The binder covered a largely helical surface on an acetyltransferase from Mycetocola reblochoni, where exposed aromatic side chains lay among charged ones and a loop ran along the edge.

Target sequence: MSIDTVRPVSERDFFLWYPLFSRHAGGTDEAPVSDRIAVQLWQWLTTDAEAIQGRLLLGEDGDVRAVAHVRSVPVTTTATRSLVIDDLFAADPSDTAATIALFDAVTTEARDGGYTTVRWQDDVAELGDAGELVEDLWRELPL

Starting binder, an 87-residue minibinder: GRRRRRRREELDFAAAAARGNEEAWELWRALLEVFRALIDPDSDDEEFERAVERLERRMRRAKDPDGPFVRRLRRMLRNFREEWRRR

In silico complex, binder last:
């Protein structure tokens, strides 16, 4: 019911977003996420919507309650679009309602936009066993 | 300790941004110009240093040049200059 407080990130949100992202990315007070990583991701989020997009769930006082980073990915063998959630996290890790609310908003947006699936790594405890586990095998060649 | 100091600096950052002043936005935009020069493989020393000079001039003229917002930008700039030297 509060999904109307979800909006895309904007250029002026960096300082509200950064502490949350740093903690999510494994940063600590002693070793936060590097400035290079945070600013690069921010450049993509604010200037290159085809690469990656950000969504914020805002609370009643305008504070950020949750963050999602999503990508639109074509599925070549079916000519459909999947929305990939790269990150989904709440400002307060115990705020499971915020995580679920943002997931629901993102999923609704994807459905309305004609996406056929939403995908995420099976490491979002708040979502439990939602969806179907899909196992993909990838090889990686370091360059 | 160090944990308390870093948390206070982050909160001060958010407080400065929440004030919504045009100076903070222009300082941030100037920092982004330095970053864009850093990541562009075709940038040369003149292009990078010109972006740095624009940011440094704005930081010196800031209303609170020793405040937490400008200190954070200065730390970011130092890191970006170090990366440039390693290119």
């Amino acid at each position: 019911m509060s999904i109307d407080t979800v909006r895309p990130v904007s250029e002026r949100d960096f300082f509200l977003w950064y502490p949350l992202f740093s903690r999510h990315a494994g940063g600590t007070d002693e070793a936060p996420v590097s400035d290079r990583i945070a600013v690069q991701l921010w450049q993509w989020l604010t200037t290159d919507a085809e690469a990656i997009q950000g969504r914020l769930l805002l609370g009643e006082d305008g504070d950020v309650r949750a963050v999602a980073h999503v990508r639109s990915v074509p599925v070549t063998t079916t000519a459909t679009r999947s929305l990939v959630i790269d990150d989904l996290f709440a400002a307060d890790p115990s705020d499971t309602a915020a995580t679920i609310a943002l997931f629901d908003a993102v999923t609704t947006e994807a459905r309305d936009g004609g996406y056929t699936t939403v995908r995420w790594q099976d490491d979002v405890a708040e979502l439990g066993d939602a969806g179907e586990l899909v196992e993909d095998l990838w090889r990686e060649l370091p360059l | 300790g160090r944990r308390r100091r870093r948390r206070r600096e982050e909160l001060d950052f958010a407080a400065a941004a929440a004030r919504g002043n045009e100076e903070a936005w222009e300082l941030w935009r100037a920092l982004l110009e330095v970053f864009r020069a850093l990541i562009d493989p075709d940038s040369d020393d003149e292009e990078f240093e010109r972006a740095v000079e624009r940011l440094e001039r704005r930081m010196r003229r800031a209303k609170d040049p020793d405040g937490p917002f400008v200190r954070r930008l200065r730390r970011m700039l130092r890191n970006f200059r170090e990366e440039w030297r390693r290119r």

The binder's first, second and fourth helices met the target's Phe14, Phe15 and Tyr18, the charged Glu11 and Arg12, and a helical stretch from Asp35 to Gln43. Every structure and binding change here was computed by a model, and none was measured. Each mutant carried swaps in the binder and was compared with the incumbent, the best design up to that point.

The first mutant combined Phe13→Tyr, Ala14→Gly, Trp25→Phe and Glu83→Gln. On the target, Phe13 had rested against Phe15, Ala14 had grazed Phe15 and Leu16, Trp25 had covered Glu11 and Arg12, and Glu83 had formed a salt bridge with Arg36. The result was predicted to bind far more loosely than the incumbent. It could not be placed reliably on the target. A smaller ring and a lost charge were both plausible costs.

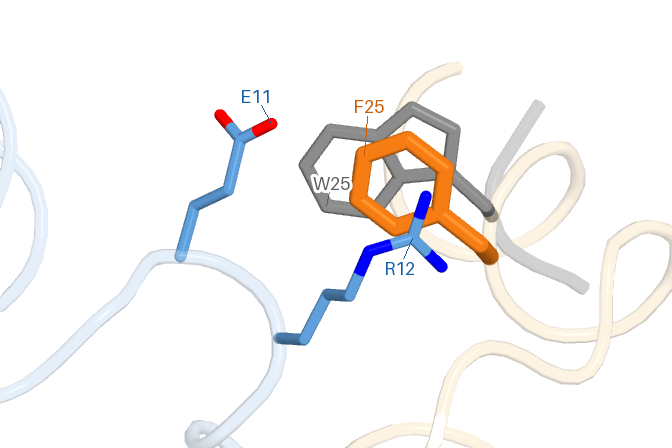
Trp25→Phe beside the target's Glu11 and Arg12, with the old side chain gray, the new one orange and target residues blue. The close-ups each come from a single predicted structure, whose polar contacts are dashed; the discussion ignores those that don't recur across predictions.

Next came Glu10→Ala, Arg72→Ala and Asn79→Lys. Glu10 had no steady partner, Arg72 lay against the target's Tyr18, and Asn79 hydrogen-bonded to its Asp35. After these swaps, predicted affinity was lower, and the binding geometry was uncertain. Alanine probably could not reach the tyrosine, and placing lysine near an aspartate did not rescue the combination.

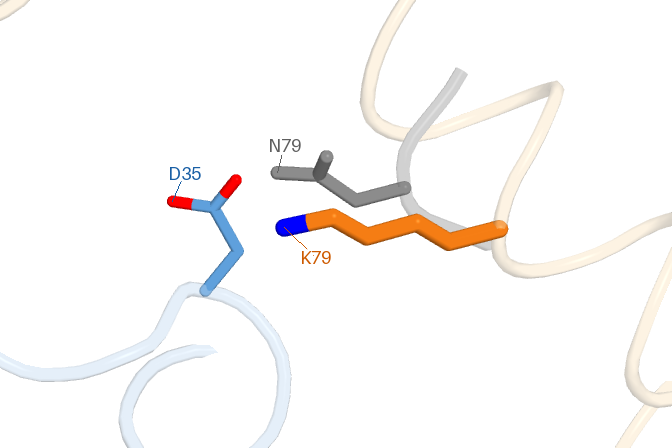
Asn79→Lys beside the target's Asp35.

Arg7→Lys, Trp25→His, Trp28→Met and Glu83→Trp were tried together. Arg7 and Glu83 had paired with the target's Asp29 and Arg36, while Trp25 covered its Glu11 and Arg12, and Trp28 its Phe14 and Phe15. As a result, computed affinity fell sharply. No dependable pose emerged, perhaps because replacing both tryptophans removed broad packing surfaces.

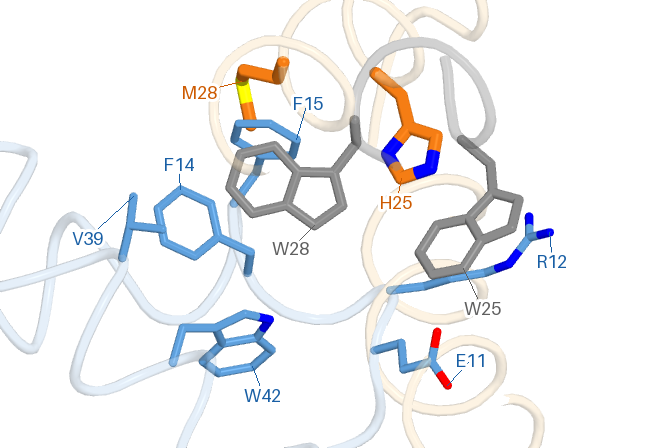
Trp28→Met and Trp25→His, laid onto the earlier pose, near the target's Glu11, Arg12, Phe14 and Phe15.

Another mutant carried Phe13→Ile, Ile39→Pro and Phe69→Tyr. Both phenylalanines had touched the target's Phe15, and Ile39 had brushed its Arg36 and Gln40. This binder was predicted to be tighter and became the incumbent. Ile13 and Tyr69 still met Phe15, while Pro39 made no lasting contact. Binder Arg72 moved from the target's Tyr18 to Phe15, and binder Glu10 and Leu32 gained the target's Pro19 and Gln43, respectively. The packing may have settled more favorably, though no single swap could be credited.

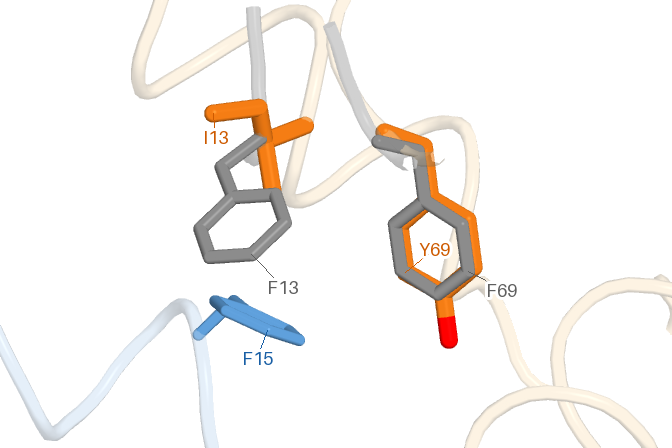
Phe13→Ile and Phe69→Tyr around the target's Phe15.

Glu10→Trp, Arg19→Asp, Met76→Arg and Phe80→Gln followed. Arg19 had no regular partner, but Glu10 touched the target's Pro19, Met76 its Phe14, Phe15 and Asp35, and Phe80 its Asp35 and Val39. After the swaps, modelled affinity was much lower, with no trustworthy pose. Putting charged or polar groups at positions 76 and 80 may have spoiled a mostly nonpolar contact.

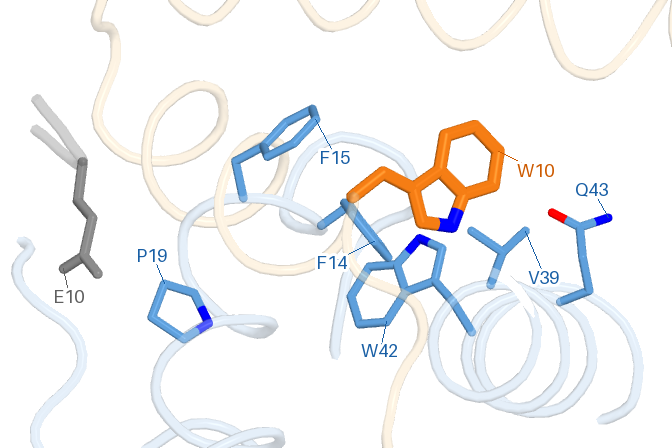
Glu10→Trp, laid onto the earlier pose, with target residues including Phe15 and Pro19.

The next mutant joined Arg19→Lys, Leu73→Tyr and Asn79→Tyr. Arg19 was still unpartnered, Leu73 leaned on the target's Phe15, and Asn79 bonded to its Asp35. These changes brought a steep drop in predicted affinity. The model found no convincing placement, and the bulky new rings may have crowded the interface.

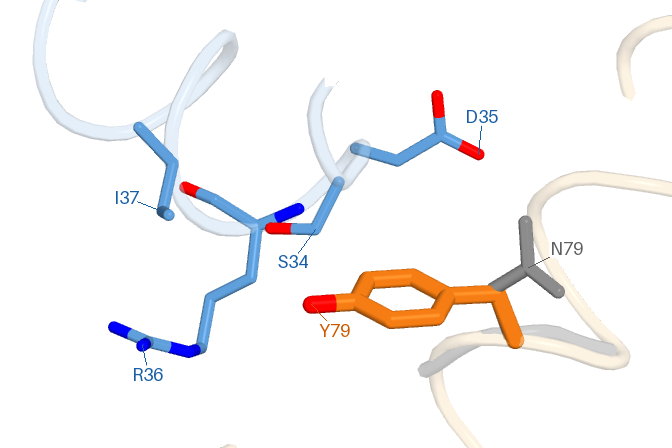
Asn79→Tyr, laid onto the earlier pose, near the target's Asp35 and Arg36.

Met76→Ile was tested alone, replacing a side chain that lay against the target's Phe14, Phe15 and Asp35. The mutant was predicted to be a far looser binder than the incumbent, and its pose was unresolved. Both residues are hydrophobic, so shape probably mattered. Methionine is long and flexible, whereas isoleucine branches next to the backbone and reaches less far. The earlier arginine had offered length, but with a charge.

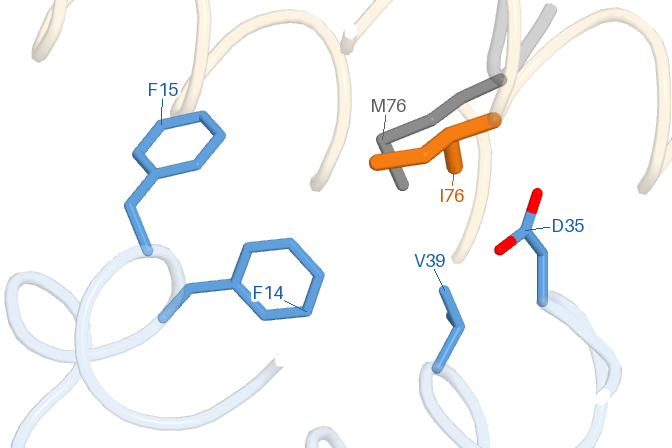
Met76→Ile among the target's Phe14, Phe15, Asp35 and Val39.

Ala17→Gly removed a methyl group that had touched the target's Phe15. After this swap, predicted affinity was higher, and the mutant became the incumbent. Gly17 only grazed the target's Arg12, so new contacts did not explain the gain. Glycine usually destabilizes a helix, but here the extra room may have let the surfaces fit better.

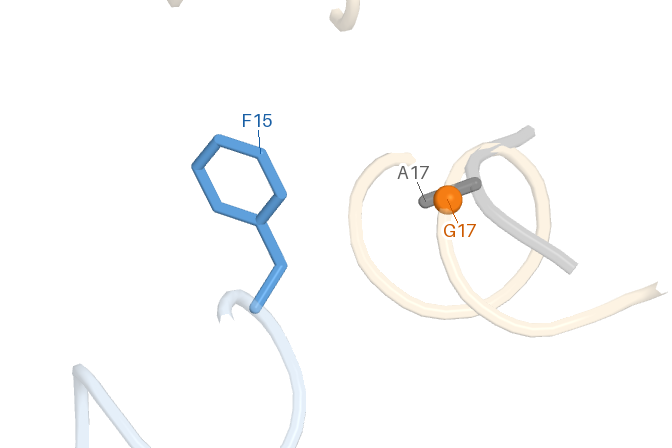
Ala17→Gly beside the target's Phe15.

Arg3→Ala, Ile13→Phe, Pro39→Thr and Arg72→Lys came next. Arg3 by then had no stable contact, Ile13 touched the target's Phe15, Pro39 skimmed its Gln40, and Arg72 met its Phe15 and paired with Asp35. As a result of the swaps, computed affinity increased, making this the incumbent.

The pose shifted. The restored Phe13 reached both Phe15 and Tyr18 on the target, and Lys72 kept the Asp35 salt bridge. Ala3 lightly touched the target's loop, and Thr39 its Arg36 and Gln40. Binder Glu10 left the target's Pro19 and Arg23 to lie against Tyr18 and hydrogen-bond to Ser22, while binder Arg6 moved from the target's Asp29 to Pro32. A better-seated first helix was a plausible cause, but the swaps were not separated.

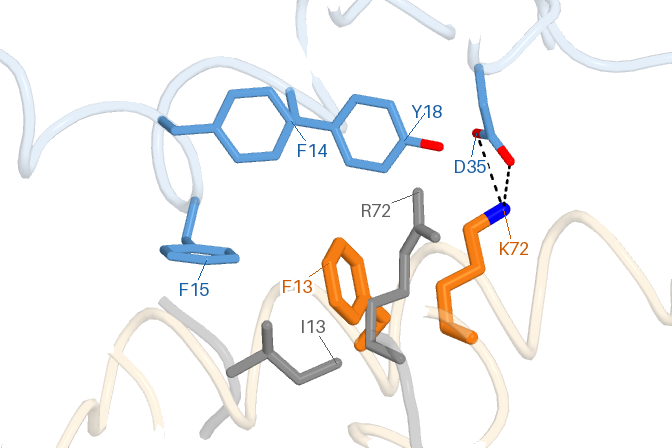
Arg72→Lys and Ile13→Phe with the target's Phe14, Phe15, Tyr18 and Asp35.

Arg7→Tyr, Ala18→Phe and Phe35→Gln were then combined. Arg7 had bonded to the backbone of the target's Pro19 and lain against its Arg23, despite their like charges. Ala18 had grazed the target's Phe15 and Leu16, and Phe35 had spanned its Arg36, Val39, Gln40 and Gln43. The resulting binder was expected to be much looser and had no clear pose. Losing the ring at 35 or adding one at 18 could each have contributed.

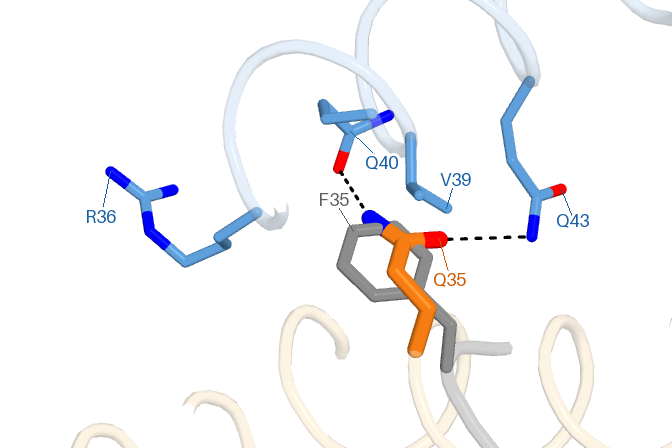
Phe35→Gln against the target's Arg36, Val39, Gln40 and Gln43.

Ala18→Thr changed only the small side chain skimming the target's Phe15 and Leu16. Afterward, predicted affinity was far lower. Thr18 hydrogen-bonded to the backbone of the target's Arg12, but the binder shifted. Its Lys72 and Leu73 gained the target's Phe15, and its Arg75 paired with Asp35, while its Arg6 and Glu10 lost their holds on the target's Pro32, Tyr18 and Ser22. The larger side chain apparently cost more in overall fit than the new bond repaid.

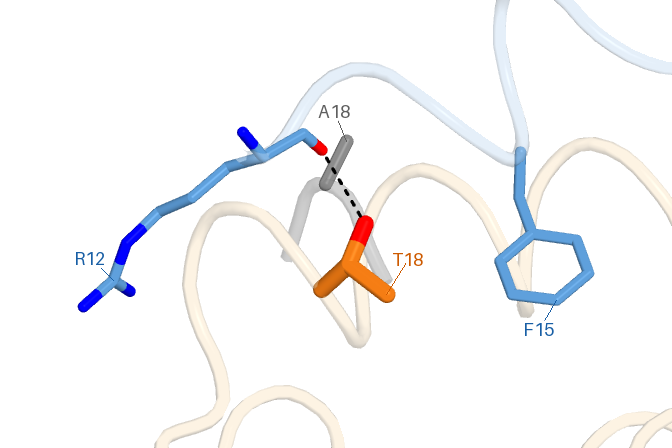
Ala18→Thr near the target's Arg12 and Phe15, with the old binder laid onto the new pose.

The following mutant carried Ala15→Arg, Ala18→Gln and Trp28→Phe. Ala15 had no steady partner, Ala18 brushed the target's Phe15 and Leu16, and Trp28 covered its Phe14 and Phe15. As a result, modelled affinity decreased greatly. Arg15 found no partner, Gln18 just reached Leu16, and Phe28 kept both aromatic neighbors. Such similar contacts explained little, though a smaller ring at 28 or more bulk at 18 might have hurt.

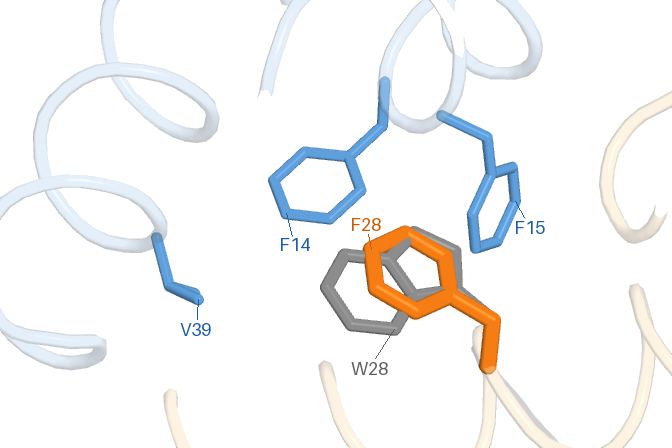
Trp28→Phe with the target's Phe14, Phe15 and Val39.

Glu10→Asn, Gly17→Ile and Trp25→Gln were evaluated next. Glu10 had engaged the target's Tyr18 and Ser22, Gly17 had skirted its Phe15, and Trp25 had covered its Glu11 and Arg12. This binder was predicted to be far looser than the incumbent. In a shifted pose, Asn10 bonded to the backbone of the target's Phe15, Ile17 met its Arg12, and Gln25 had no lasting contact. Binder Arg7 gained the target's Asp63, but binder Phe13 lost Tyr18. Filling the space at 17 may have displaced the helix, alongside the cost of losing the tryptophan.

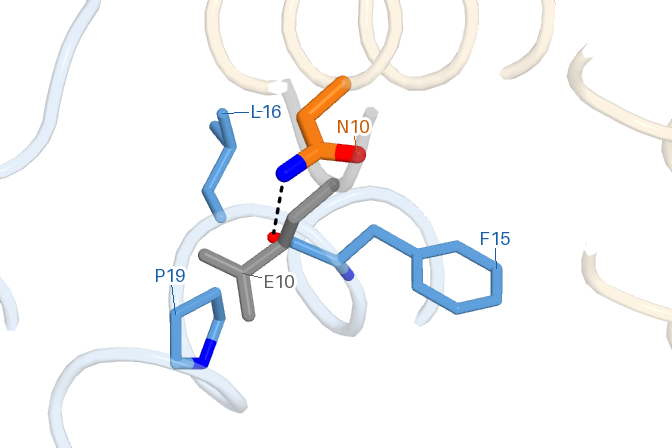
Glu10→Asn near the target's Phe15, Leu16 and Pro19, with the old binder laid onto the new pose.

Another mutant held Ala3→Arg, Leu11→Phe, Gly17→Ile and Glu83→Gln. Ala3, Leu11 and Gly17 had lightly touched the target's loop, Pro19 and Phe15, respectively, and Glu83 had paired with its Arg36. After these swaps, computed affinity was much lower, and no pose was reliable. Added bulk along the first helix and a neutralized salt bridge were both possible causes.

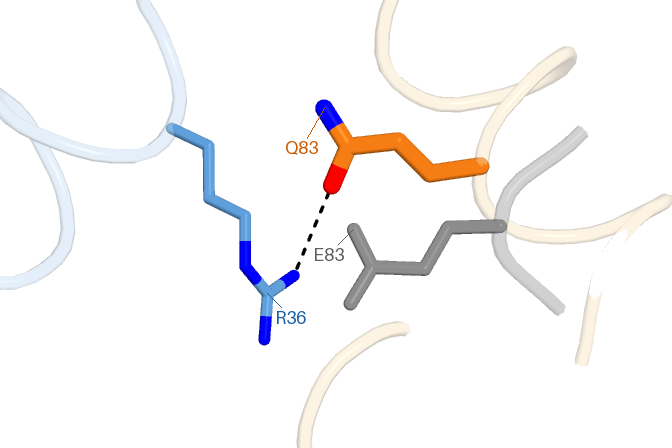
Glu83→Gln beside the target's Arg36.

Arg7→Asn, Ala18→Gln and Trp25→Leu followed. On the target, Arg7 had met Pro19 and Arg23, Ala18 had grazed Phe15 and Leu16, and Trp25 had covered Glu11 and Arg12. Predicted affinity fell steeply as a result. Asn7 lost steady contact, Gln18 pressed on Leu16, and Leu25 kept only Glu11. The pose shifted, pairing binder Arg29 with the target's Glu11 but again detaching binder Glu10 from Tyr18 and Ser22. The resemblance to Ala18→Thr suggested that bulk at 18 contributed.

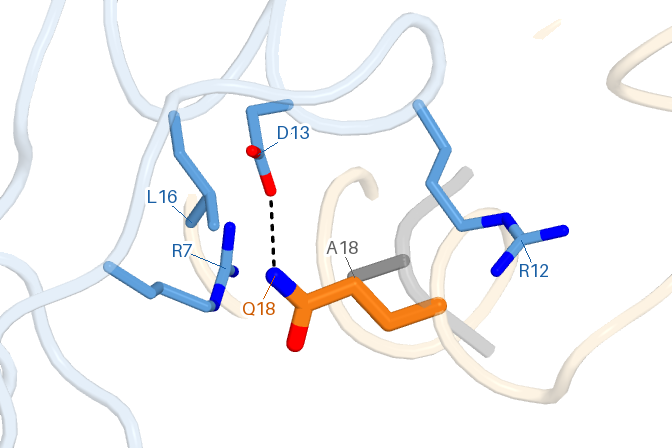
Ala18→Gln near the target's Arg12, Asp13 and Leu16, with the old binder laid onto the new pose.

The next mutant combined Arg6→Thr, Arg7→Lys, Glu22→Ser and Phe35→Met. Arg6 had touched the target's Pro32, Arg7 its Pro19 and Arg23, and Phe35 its Arg36, Val39, Gln40 and Gln43, while Glu22 paired with its Arg12. The outcome was a much looser binder in the prediction. Thr6 and Met35 kept the same neighbors, Lys7 switched to a salt bridge with the target's Asp29, and Ser22 had no partner. The new ion pair perhaps could not offset the lost one and the missing ring.

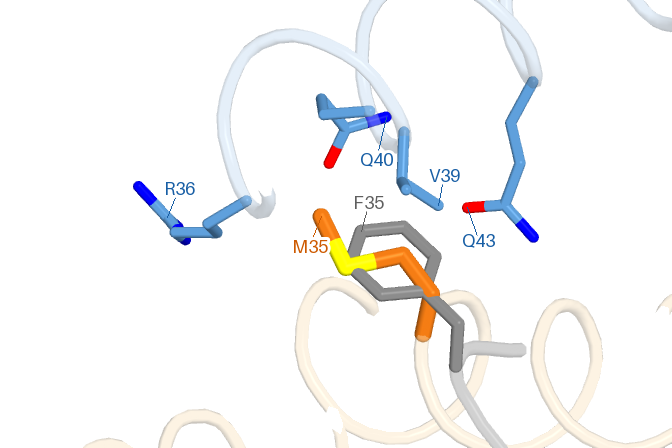
Phe35→Met against the target's Arg36, Val39, Gln40 and Gln43.

Ala3→Asp, Arg7→Lys, Leu32→Pro and Phe35→Met were also tried together. Ala3 had skimmed the target's loop and Leu32 its Val39, while Arg7 held its Pro19 and Arg23, and Phe35 the patch around its Val39. After the swaps, expected affinity was far lower, with no credible pose. Proline may have disrupted the second helix, and aspartate may have been repelled by the target's Asp29 and Glu30.

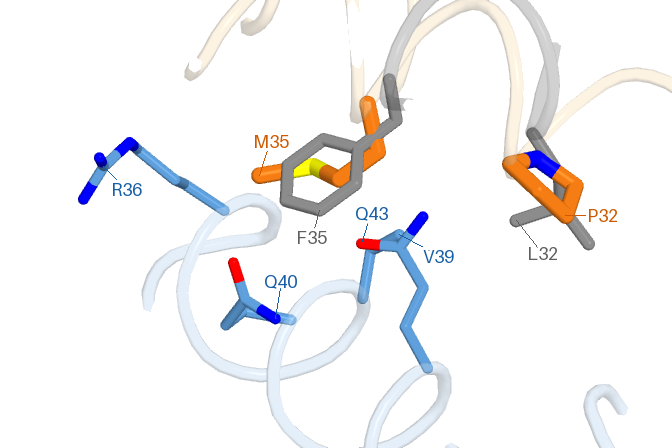
Phe35→Met and Leu32→Pro near the target's Arg36, Val39, Gln40 and Gln43.

The best design overall carried Arg3→Ala, Ala17→Gly, Ile39→Thr, Phe69→Tyr and Arg72→Lys, with Phe13 restored. It was predicted to bind far more tightly than the starting binder, through a confidently modelled interface.

Final binder: GRARRRRREELDFAAAGARGNEEAWELWRALLEVFRALTDPDSDDEEFERAVERLERRMRRAKDPDGPYVRKLRRMLRNFREEWRRR

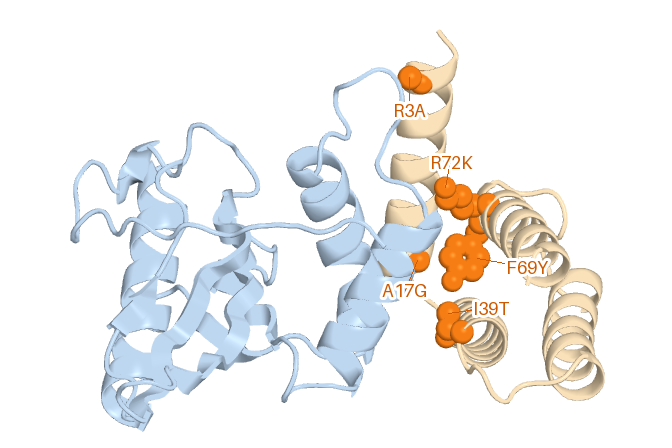
The final complex, with the target pale blue, the binder pale orange and side chains that differ from the start as orange spheres.

For this target, the predictions favored a binder that surrounded the target's Phe14, Phe15 and Tyr18 with aromatic rings, supplied by Phe13, Trp28 and Tyr69. Binder Trp25 covered the target's Glu11 and Arg12, and binder Phe35 the patch around its Val39. Complementary charges completed the interface, with binder Glu22, Lys72 and Glu83 facing the target's Arg12, Asp35 and Arg36, respectively. On the first helix, Arg7 and Glu10 hydrogen-bonded to the target's Pro19 backbone and Ser22. These preferences came from the modelled contacts and from combined swaps, so their individual weights remained uncertain.

The single swaps gave firmer guidance, favoring glycine over alanine at binder position 17, alanine over threonine at 18, and flexible methionine over branched isoleucine at 76. The predictions argued against adding bulk at 17 or 18, shrinking the tryptophans or replacing Phe35, and against accepting a new polar bond at the price of unseating the first helix.